The starting design is an 87-residue helical minibinder that lies against its target, a DUF721 domain-containing protein from the Bacteroidota/Chlorobiota group.

Target sequence: MIFHAMPNSIGSIIQQWLRDNGLDDKLKEQSVPTYWVEIVGETIAKHAIVDRIDKGTMFISVQSATWRNEIMLRREEIQRKVNERFGADVVQEIVVR

Starting design: MSEDERIRLTEMLLIRLVLEVMALAAKIDANALEVPEEDIDRLKEIYRILKNMPDNFHDPFLLGLRDVTKGTIEYAIEVYEEAKAAQ

This is the structural model for those sequences.
């Protein structure tokens, strides 16, 4: 392996690759399911699954009617927690299914 | 568990490992000499996981992400070792 001094920091390698491929938002969007438990806690995560995030809309599947109502009441809180975690408006709308 | 579900779990694992590598890389960027050896050991472990990970992803973006992350780990370890040798 030949090393050149092109990257100035180790962290810039992945971020530059993402930017060069037009994928800046895609990693952030896929990170929400990865950190779901940390964001909403074990109790909510057991009952509510993040299906995907598409163009700022987060789709959450909930198995029980009781928990669906609970998640619907907490939509603004959940949105806030996600966006605070990533320091950006990753989620702009939540759809509960 | 269906094959589709297994692939999705692997894709989620990849994302978790990439984000962990980015966090560890930032620690080395900040001050390589203060990074504990266990963090370097973790980078080596992640490299082995990525190297042996199945590559039948639903999204070809993830193949490139895995490859660039493996390269990032290689560079991170070299930066760390060079800093330790210059001490």
């Amino acid at each position: 392996m030949i090393f050149h001094a092109m990257p100035n920091s180790i962290g810039s390698i992945i971020q530059q690759w993402l930017r060069d491929n037009g994928l800046d938002d895609k990693l952030k969007e896929q990170s929400v399911p990865t950190y779901w438990v940390e964001i909403v806690g074990e109790t909510i995560a057991k009952h509510a699954i993040v299906d995907r995030i598409d163009k700022g809309t987060m789709f959450i599947s909930v198995q029980s009617a009781t928990w669906r109502n609970e998640i619907m009441l907490r939509r603004e809180e959940i949105q806030r927690k996600v966006n605070e975690r990533f320091g950006a408006d990753v989620v702009q709308e939540i759809v509960v299914r | 568990m269906s094959e589709d579900e297994r692939i999705r779990l692997t894709e989620m694992l990849l994302i978790r490992l990439v984000l962990e590598v980015m966090a560890l890389a930032a620690k080395i960027d900040a001050n390589a000499l203060e990074v504990p050896e266990e963090d370097i050991d973790r980078l080596k472990e992640i490299y082995r996981i990525l190297k042996n990970m199945p590559d039948n992803f639903h999204d070809p973006f993830l193949l490139g992400l895995r490859d660039v992350t493996k390269g990032t780990i290689e560079y991170a370890i070299e930066v760390y070792e060079e800093a330790k040798a210059a001490q």

The binder's first helix runs from target Thr34 and Tyr35, in a loop, to target Ile10. Its third helix covers a hydrophobic stretch that includes target Ile10, Ile13, Ile14 and Trp17, and a binder loop reaches target Lys26. All structures here are computed, and each effect comes from comparing predicted interfaces, with nothing measured. Every mutant is made from the baseline, the best design up to that point.

## Mutant 1

Relative to the baseline, R16M/V18I/M22L is predicted to bind far worse. In the baseline, binder Arg16 rests against target Thr34, Val18 grazes target Ile14, and Met22 lies across target Ile14 and Gln15. The mutant cannot be placed reliably, so whether the lost charge or the reshaped hydrophobic side chains matter more is unknown.

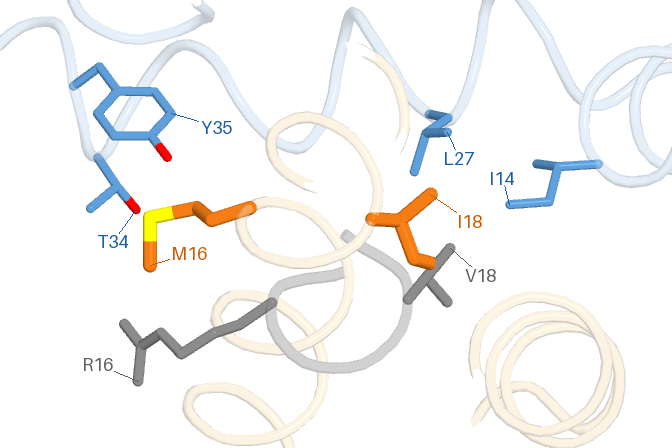
R16M and V18I near target Ile14, Leu27, Thr34 and Tyr35, with old side chains gray, new ones orange and target residues blue. These views use one predicted model apiece and draw its polar contacts as dashes; a bond that most other predictions lack is treated as absent in the text.

## Mutant 2

What D29L/V79F produces is much weaker predicted binding, with no dependable pose. Binder Asp29 had hydrogen-bonded to the backbone of target Ile10 and Gly11, which a leucine side chain cannot do. Phenylalanine at binder position 79 may also crowd target Ile10, which valine touched.

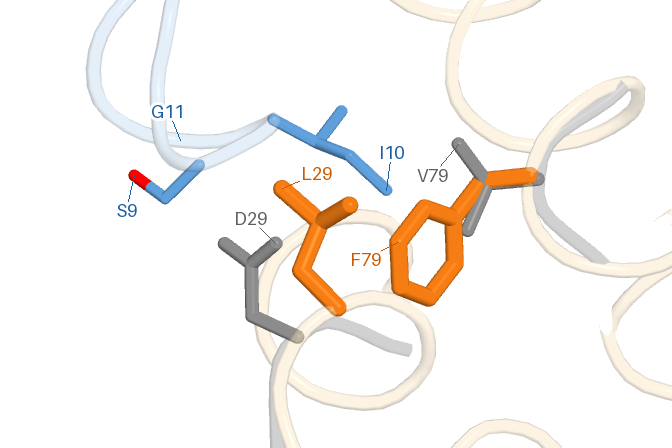
D29L and V79F, laid onto the baseline pose, near target Ser9, Ile10 and Gly11.

## Mutant 3

I15L/Y75F is expected to make the binder bind worse. In the first helix, Ile15 meets target Gln30, Ser31 and Thr34, whereas leucine keeps only Gln30. Binder Phe75 preserves the tyrosine's contacts with target Ile10 and Ile13, so the shifted branch at position 15 is the likelier cause.

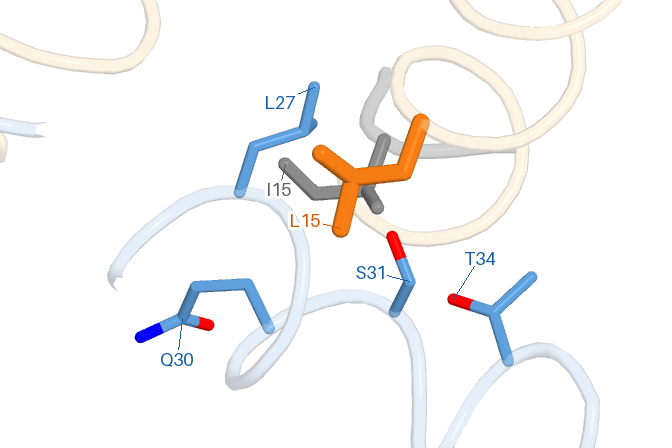
I15L beside target Leu27, Gln30, Ser31 and Thr34.

## Mutant 4

Put simply, I28L/E74I leaves the binder predicted to stick about as before. Leucine at binder position 28 touches target Ile10 as isoleucine did, and position 74 makes no lasting contact in either form. The baseline stands.

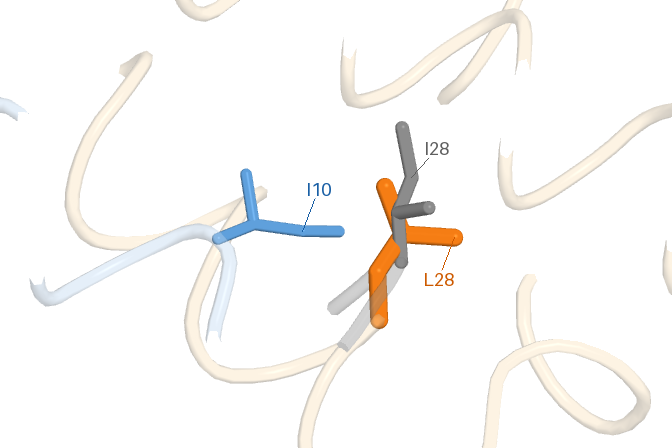
I28L beside target Ile10.

## Mutant 5

Against the baseline, R16K/F61L/V68I is predicted to bind worse. Binder Phe61 spans target Trp17, Leu18, Leu23 and Lys26, but the smaller leucine reaches only Leu23. Binder Lys16 gives up target Thr34 and just brushes Tyr35. Binder Ile68 adds target Ile13 to Trp17, and Val18 settles against target Ile14, apparently without making up for the losses.

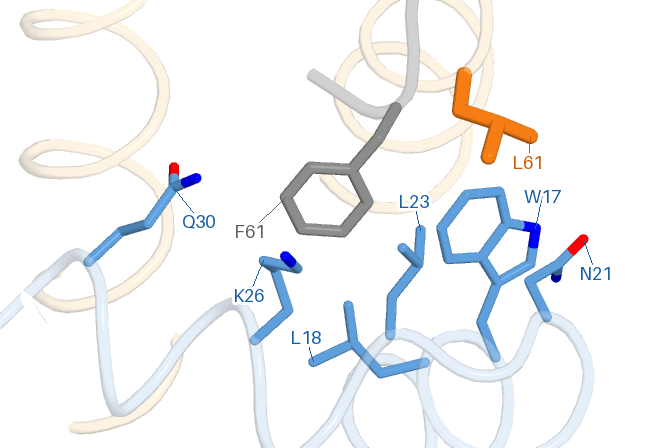
F61L among target Trp17, Leu18, Leu23 and Lys26.

## Mutant 6

The computed result of D59N/L65Y is much weaker binding, and the complex has no trustworthy arrangement. Neutral asparagine cannot keep the salt bridge from binder Asp59 to target Lys26. Tyrosine may also fit poorly where binder Leu65 met target Trp17.

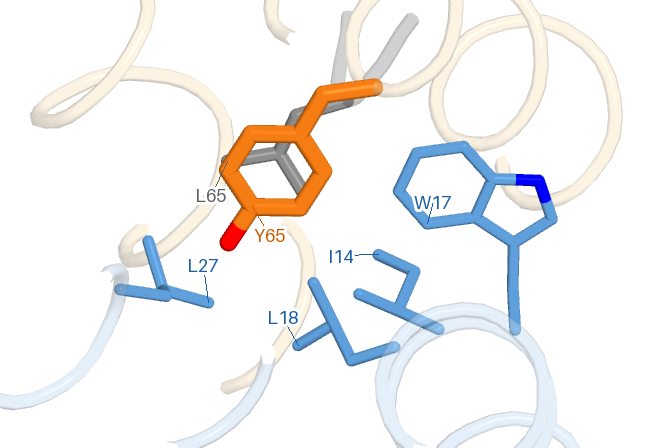
L65Y near target Ile14, Trp17, Leu18 and Leu27.

## Mutant 7

With V68F/E78Y, the binder is modelled to bind worse. Binder Phe68 adds target Ile13 and Ile14 to the valine's Trp17 contact, while position 78 stays off the interface. Elsewhere, binder Met22 loses target Gln15, and Arg8 gains a hydrogen bond to the backbone of target Val50. The larger ring may shift the whole binder, offsetting its added contacts.

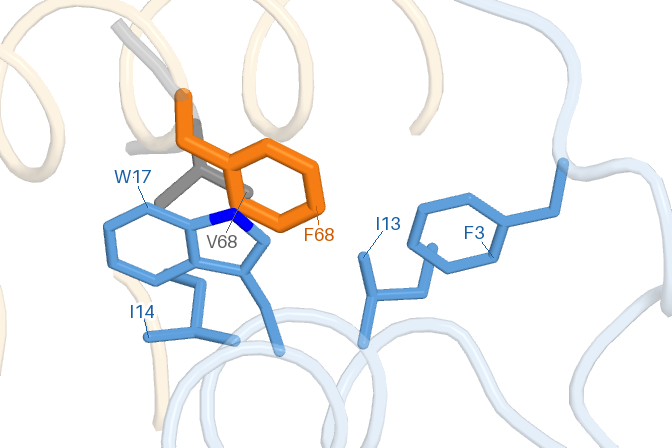
V68F near target Phe3, Ile13, Ile14 and Trp17.

## Mutant 8

With A25M/I28L, the binder is expected to stick much as before. Binder Met25 touches target Ile10 as alanine did, Leu28 now only skims it, and Phe61 picks up target Leu27. The extra length at position 25 finds no new partner, and the baseline is kept.

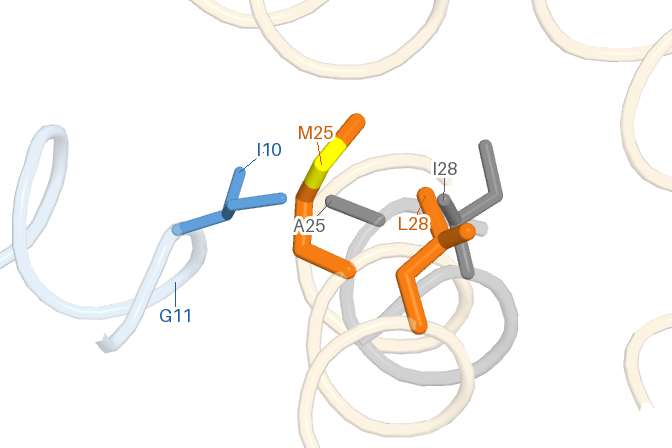
A25M and I28L beside target Ile10 and Gly11.

## Mutant 9

Compared with the baseline, D29S/F61L/A76Q is expected to bind far worse, and its position on the target is uncertain. Serine may be too short for the backbone bonds of binder Asp29, leucine shrinks the broad Phe61 contact, and glutamine puts polar bulk where Ala76 met target Ile10. F61L left a recognizable complex in mutant 5, so it is unlikely to be the whole explanation.

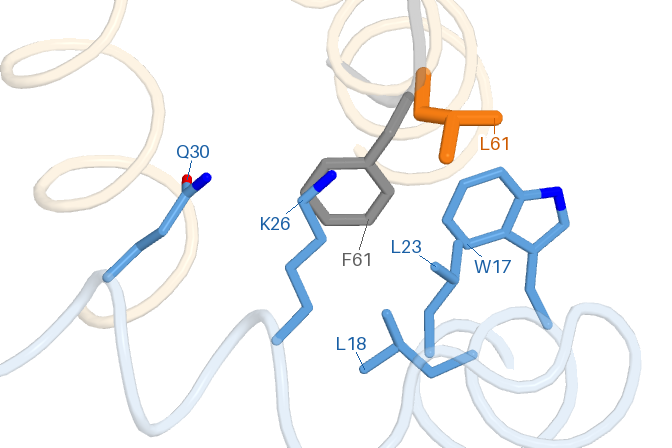
F61L, laid onto the baseline pose, among target Trp17, Leu18, Leu23 and Lys26.

## Mutant 10

What M22E/D59E/G64N produces is tighter predicted binding. Binder Glu22 keeps the methionine's contacts with target Ile14 and Gln15 and adds a hydrogen bond to Gln15. Binder Glu59, a carbon longer than aspartate, retains the salt bridge to target Lys26 while also touching and hydrogen-bonding to Gln30. Binder Asn64 lies against target Trp17, which glycine hardly reached.

Around them, binder Phe61 trades target Trp17 and Leu18 for Leu27, Leu65 also gains Leu27, and Val18 meets target Ile14. The new polar bonds plausibly help, though no replacement can be credited alone. This mutant becomes the baseline.

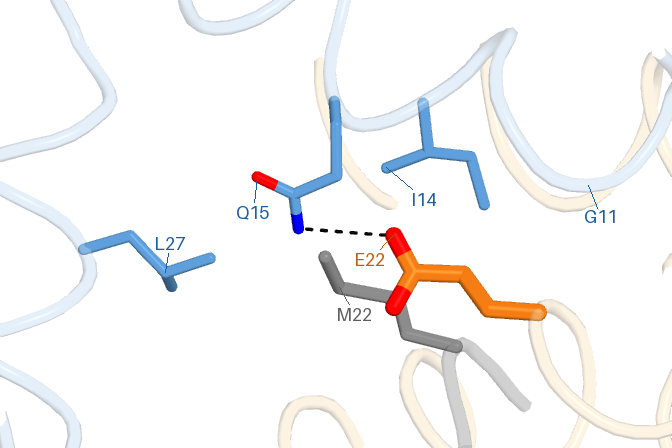
M22E near target Gly11, Ile14, Gln15 and Leu27.

## Mutant 11

M12L/D29A/E59D is predicted to make the binder bind far worse, leaving its placement unresolved. Binder Met12 had touched target Thr34, and returning to Asp59 may forfeit the reach to target Gln30. Since the starting design docks with Asp59, the stronger suspect is Ala29, whose side chain cannot bond to the target backbone.

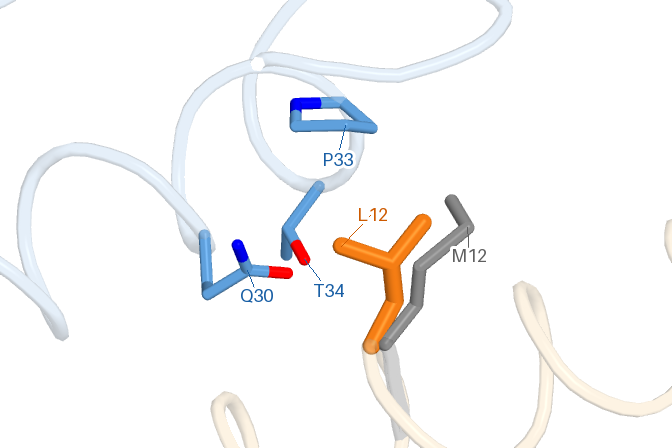
M12L, laid onto the baseline pose, near target Gln30, Pro33 and Thr34.

## Mutant 12

Put simply, M12Q/L19Y is predicted to make this binder stick more tightly. Binder Gln12 holds the methionine's place against target Thr34. Binder Tyr19 keeps the leucine's contact with target Tyr35 and adds a hydrogen bond to Ser31. A ring with a hydroxyl seems suited to this partly aromatic, partly polar spot, although glutamine may contribute too. Both replacements enter the baseline.

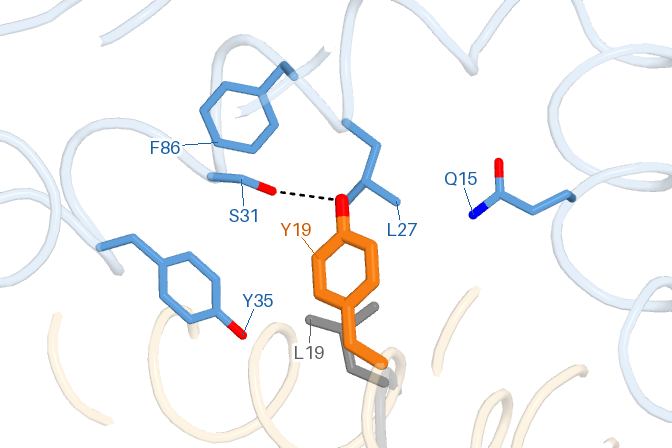
L19Y near target Leu27, Ser31, Tyr35 and Phe86.

## Mutant 13

Relative to the new baseline, E22Y/L65M is computed to bind far worse, and no pose is convincing. Tyrosine puts a bulky ring where binder Glu22 touched target Ile14 and bonded to Gln15. Flexible methionine may fill the space by target Trp17 and Leu27 less well than binder Leu65.

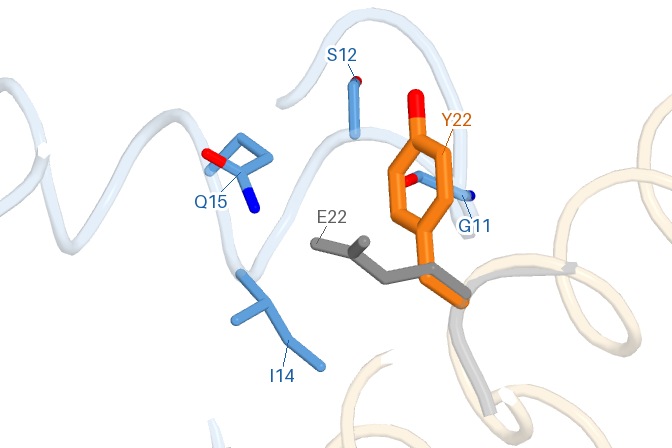
E22Y, laid onto the baseline pose, near target Gly11, Ser12, Ile14 and Gln15.

## Mutant 14

A25H/I28F yields essentially unaltered predicted binding. Both new binder rings touch target Ile10, Phe28 more fully than the isoleucine did. Meanwhile binder Val79 loses target Ile10 and Val68 loses target Ile14, so contact seems merely to be redistributed. The baseline does not change.

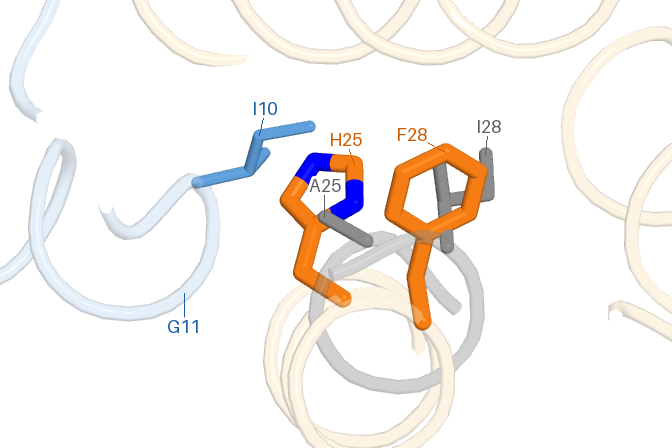
A25H and I28F beside target Ile10 and Gly11.

## Mutant 15

With Y19H/D67I, the binder is modelled to bind about the same. Binder His19 stays against target Tyr35 and hydrogen-bonds to it in place of Ser31, suggesting that either polar ring can serve. Binder position 67 remains off the interface, and Val68 gains target Met1. The baseline keeps Tyr19.

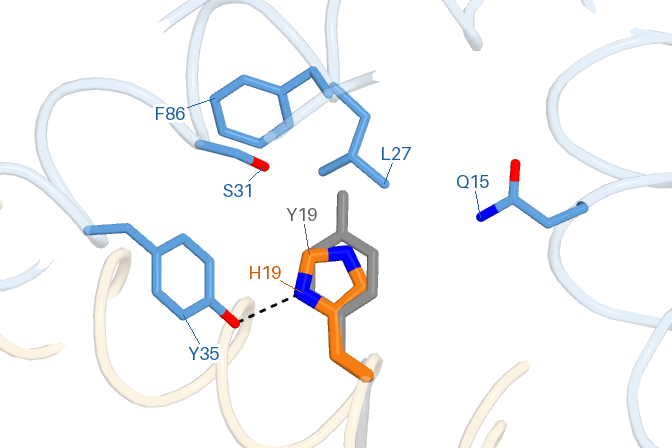
Y19H near target Leu27, Ser31, Tyr35 and Phe86.

## Mutant 16

In short, E22G/L65F/E74D is expected to make the binder stick far less tightly, with no reliable docking. Glycine removes the binder side chain that engaged target Ile14 and Gln15 and may loosen the helix. Phenylalanine alters the fit at target Trp17 and Leu27, while binder Glu74 had no regular contact to lose.

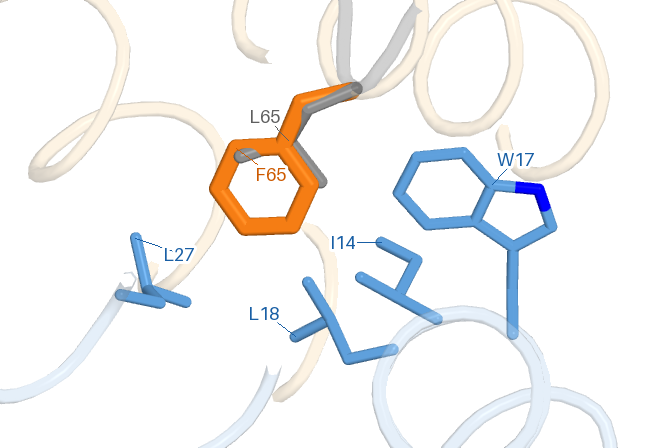
L65F, laid onto the baseline pose, near target Ile14, Trp17, Leu18 and Leu27.

## Mutant 17

Next to the baseline, R8K/I15K is predicted to bind far worse. Binder Ile15 nestles among target Leu27, Gln30, Ser31 and Thr34. Lysine keeps Leu27 and Gln30, even hydrogen-bonding to the latter, but loses Ser31 and Thr34, and binder Tyr19 loses its bond to Ser31. Binder position 8 makes no lasting contact either way, so the site seems to need isoleucine's shape, as with mutant 3.

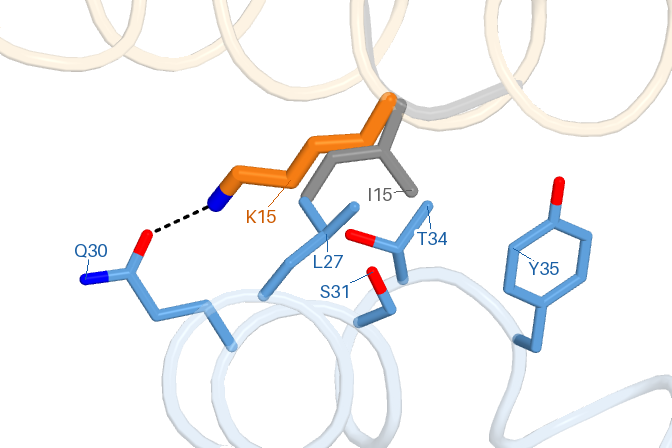
I15K among target Leu27, Gln30, Ser31, Thr34 and Tyr35.

## Mutant 18

What Q12I/E22R/G71E produces is much weaker computed binding. Binder Arg22 still touches target Ile14 and hydrogen-bonds to Gln15, though it no longer lies along Gln15. Binder Ile12 keeps target Thr34, position 71 stays clear of the target, and Tyr19 gains target Leu27. These small shifts do not explain so large a drop, though the charge reversal at position 22 may contribute.

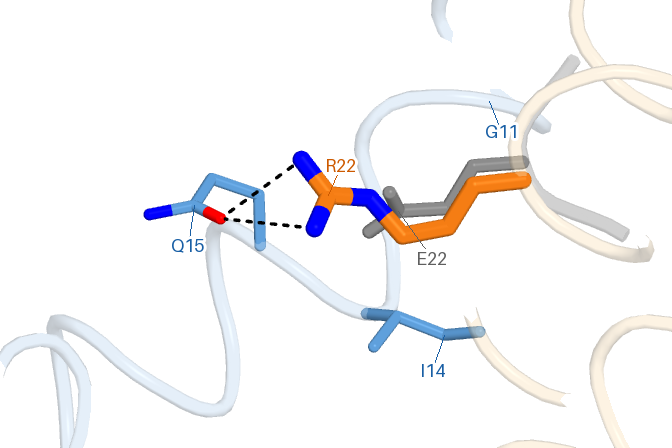
E22R near target Gly11, Ile14 and Gln15.

## Mutant 19

A26P/L65F/V68A is predicted to make the binder bind far worse, and no credible complex emerges. Proline probably distorts the first helix where binder Ala26 grazed target Gly11. Phenylalanine again displaces binder Leu65 from target Trp17 and Leu27, and alanine shortens the side chain with which Val68 reached target Ile14 and Trp17.

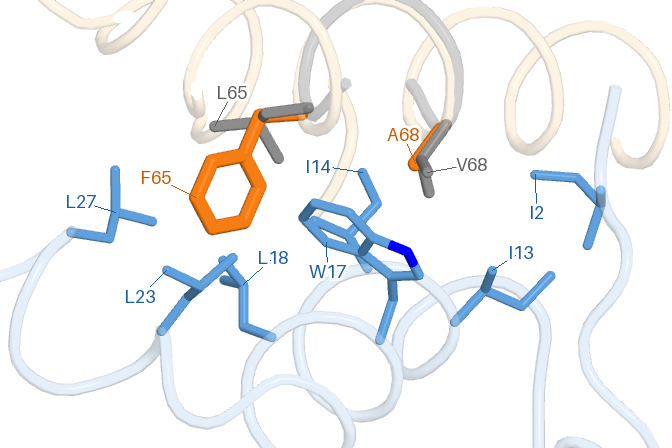
L65F and V68A, laid onto the baseline pose, near target Ile13, Ile14, Trp17 and Leu27.

## What the target favors

The best design is mutant 12, which carries M12Q/L19Y/M22E/D59E/G64N. It has a confidently modelled interface and is predicted to bind far better than the starting design.

Final design: MSEDERIRLTEQLLIRLVYEVEALAAKIDANALEVPEEDIDRLKEIYRILKNMPDNFHEPFLLNLRDVTKGTIEYAIEVYEEAKAAQ

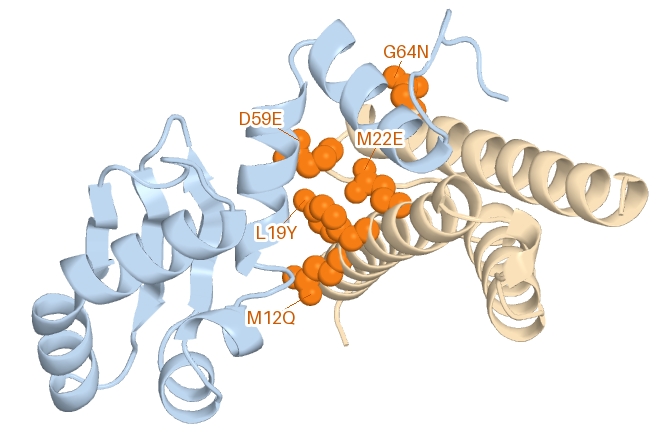
The whole final complex, with the target pale blue, the binder pale orange and side chains that differ from the start as orange spheres.

Because replacements come in groups, preferences at single positions are inferences. The predictions favor a closely fitted hydrophobic center: binder Ile15 among target Leu27, Gln30, Ser31 and Thr34, Phe61 over target Leu23 and Leu27, and Leu65 and Val68 against target Trp17. Every mutant altering one of these fares worse, whether the side chain grows, shrinks or changes shape. Binder Tyr75, Ala76 and Val79 cover target Ile10.

Around that center, the predictions favor polar side chains that reach specific partners. Binder Asp29 bonds to the backbone of target Ile10 and Gly11, and every mutant lacking it loses its pose. Glutamate suits binder position 22, facing target Gln15, and position 59, facing target Lys26 and Gln30. Position 19 takes a polar ring, tyrosine or histidine, beside target Tyr35. In the final model, binder Asn64 touches target Trp17, Gln12 touches target Thr34, and Arg16 bonds to the Thr34 backbone and forms a salt bridge with target Glu38.

Binder positions 25 and 28 accept larger residues without predicted gain, and added hydrophobicity at the noncontacting positions 67 and 74 shows no benefit. The predictions argue against removing the carboxylates at 22, 29 or 59, reshaping the hydrophobic center, or putting proline into the first helix.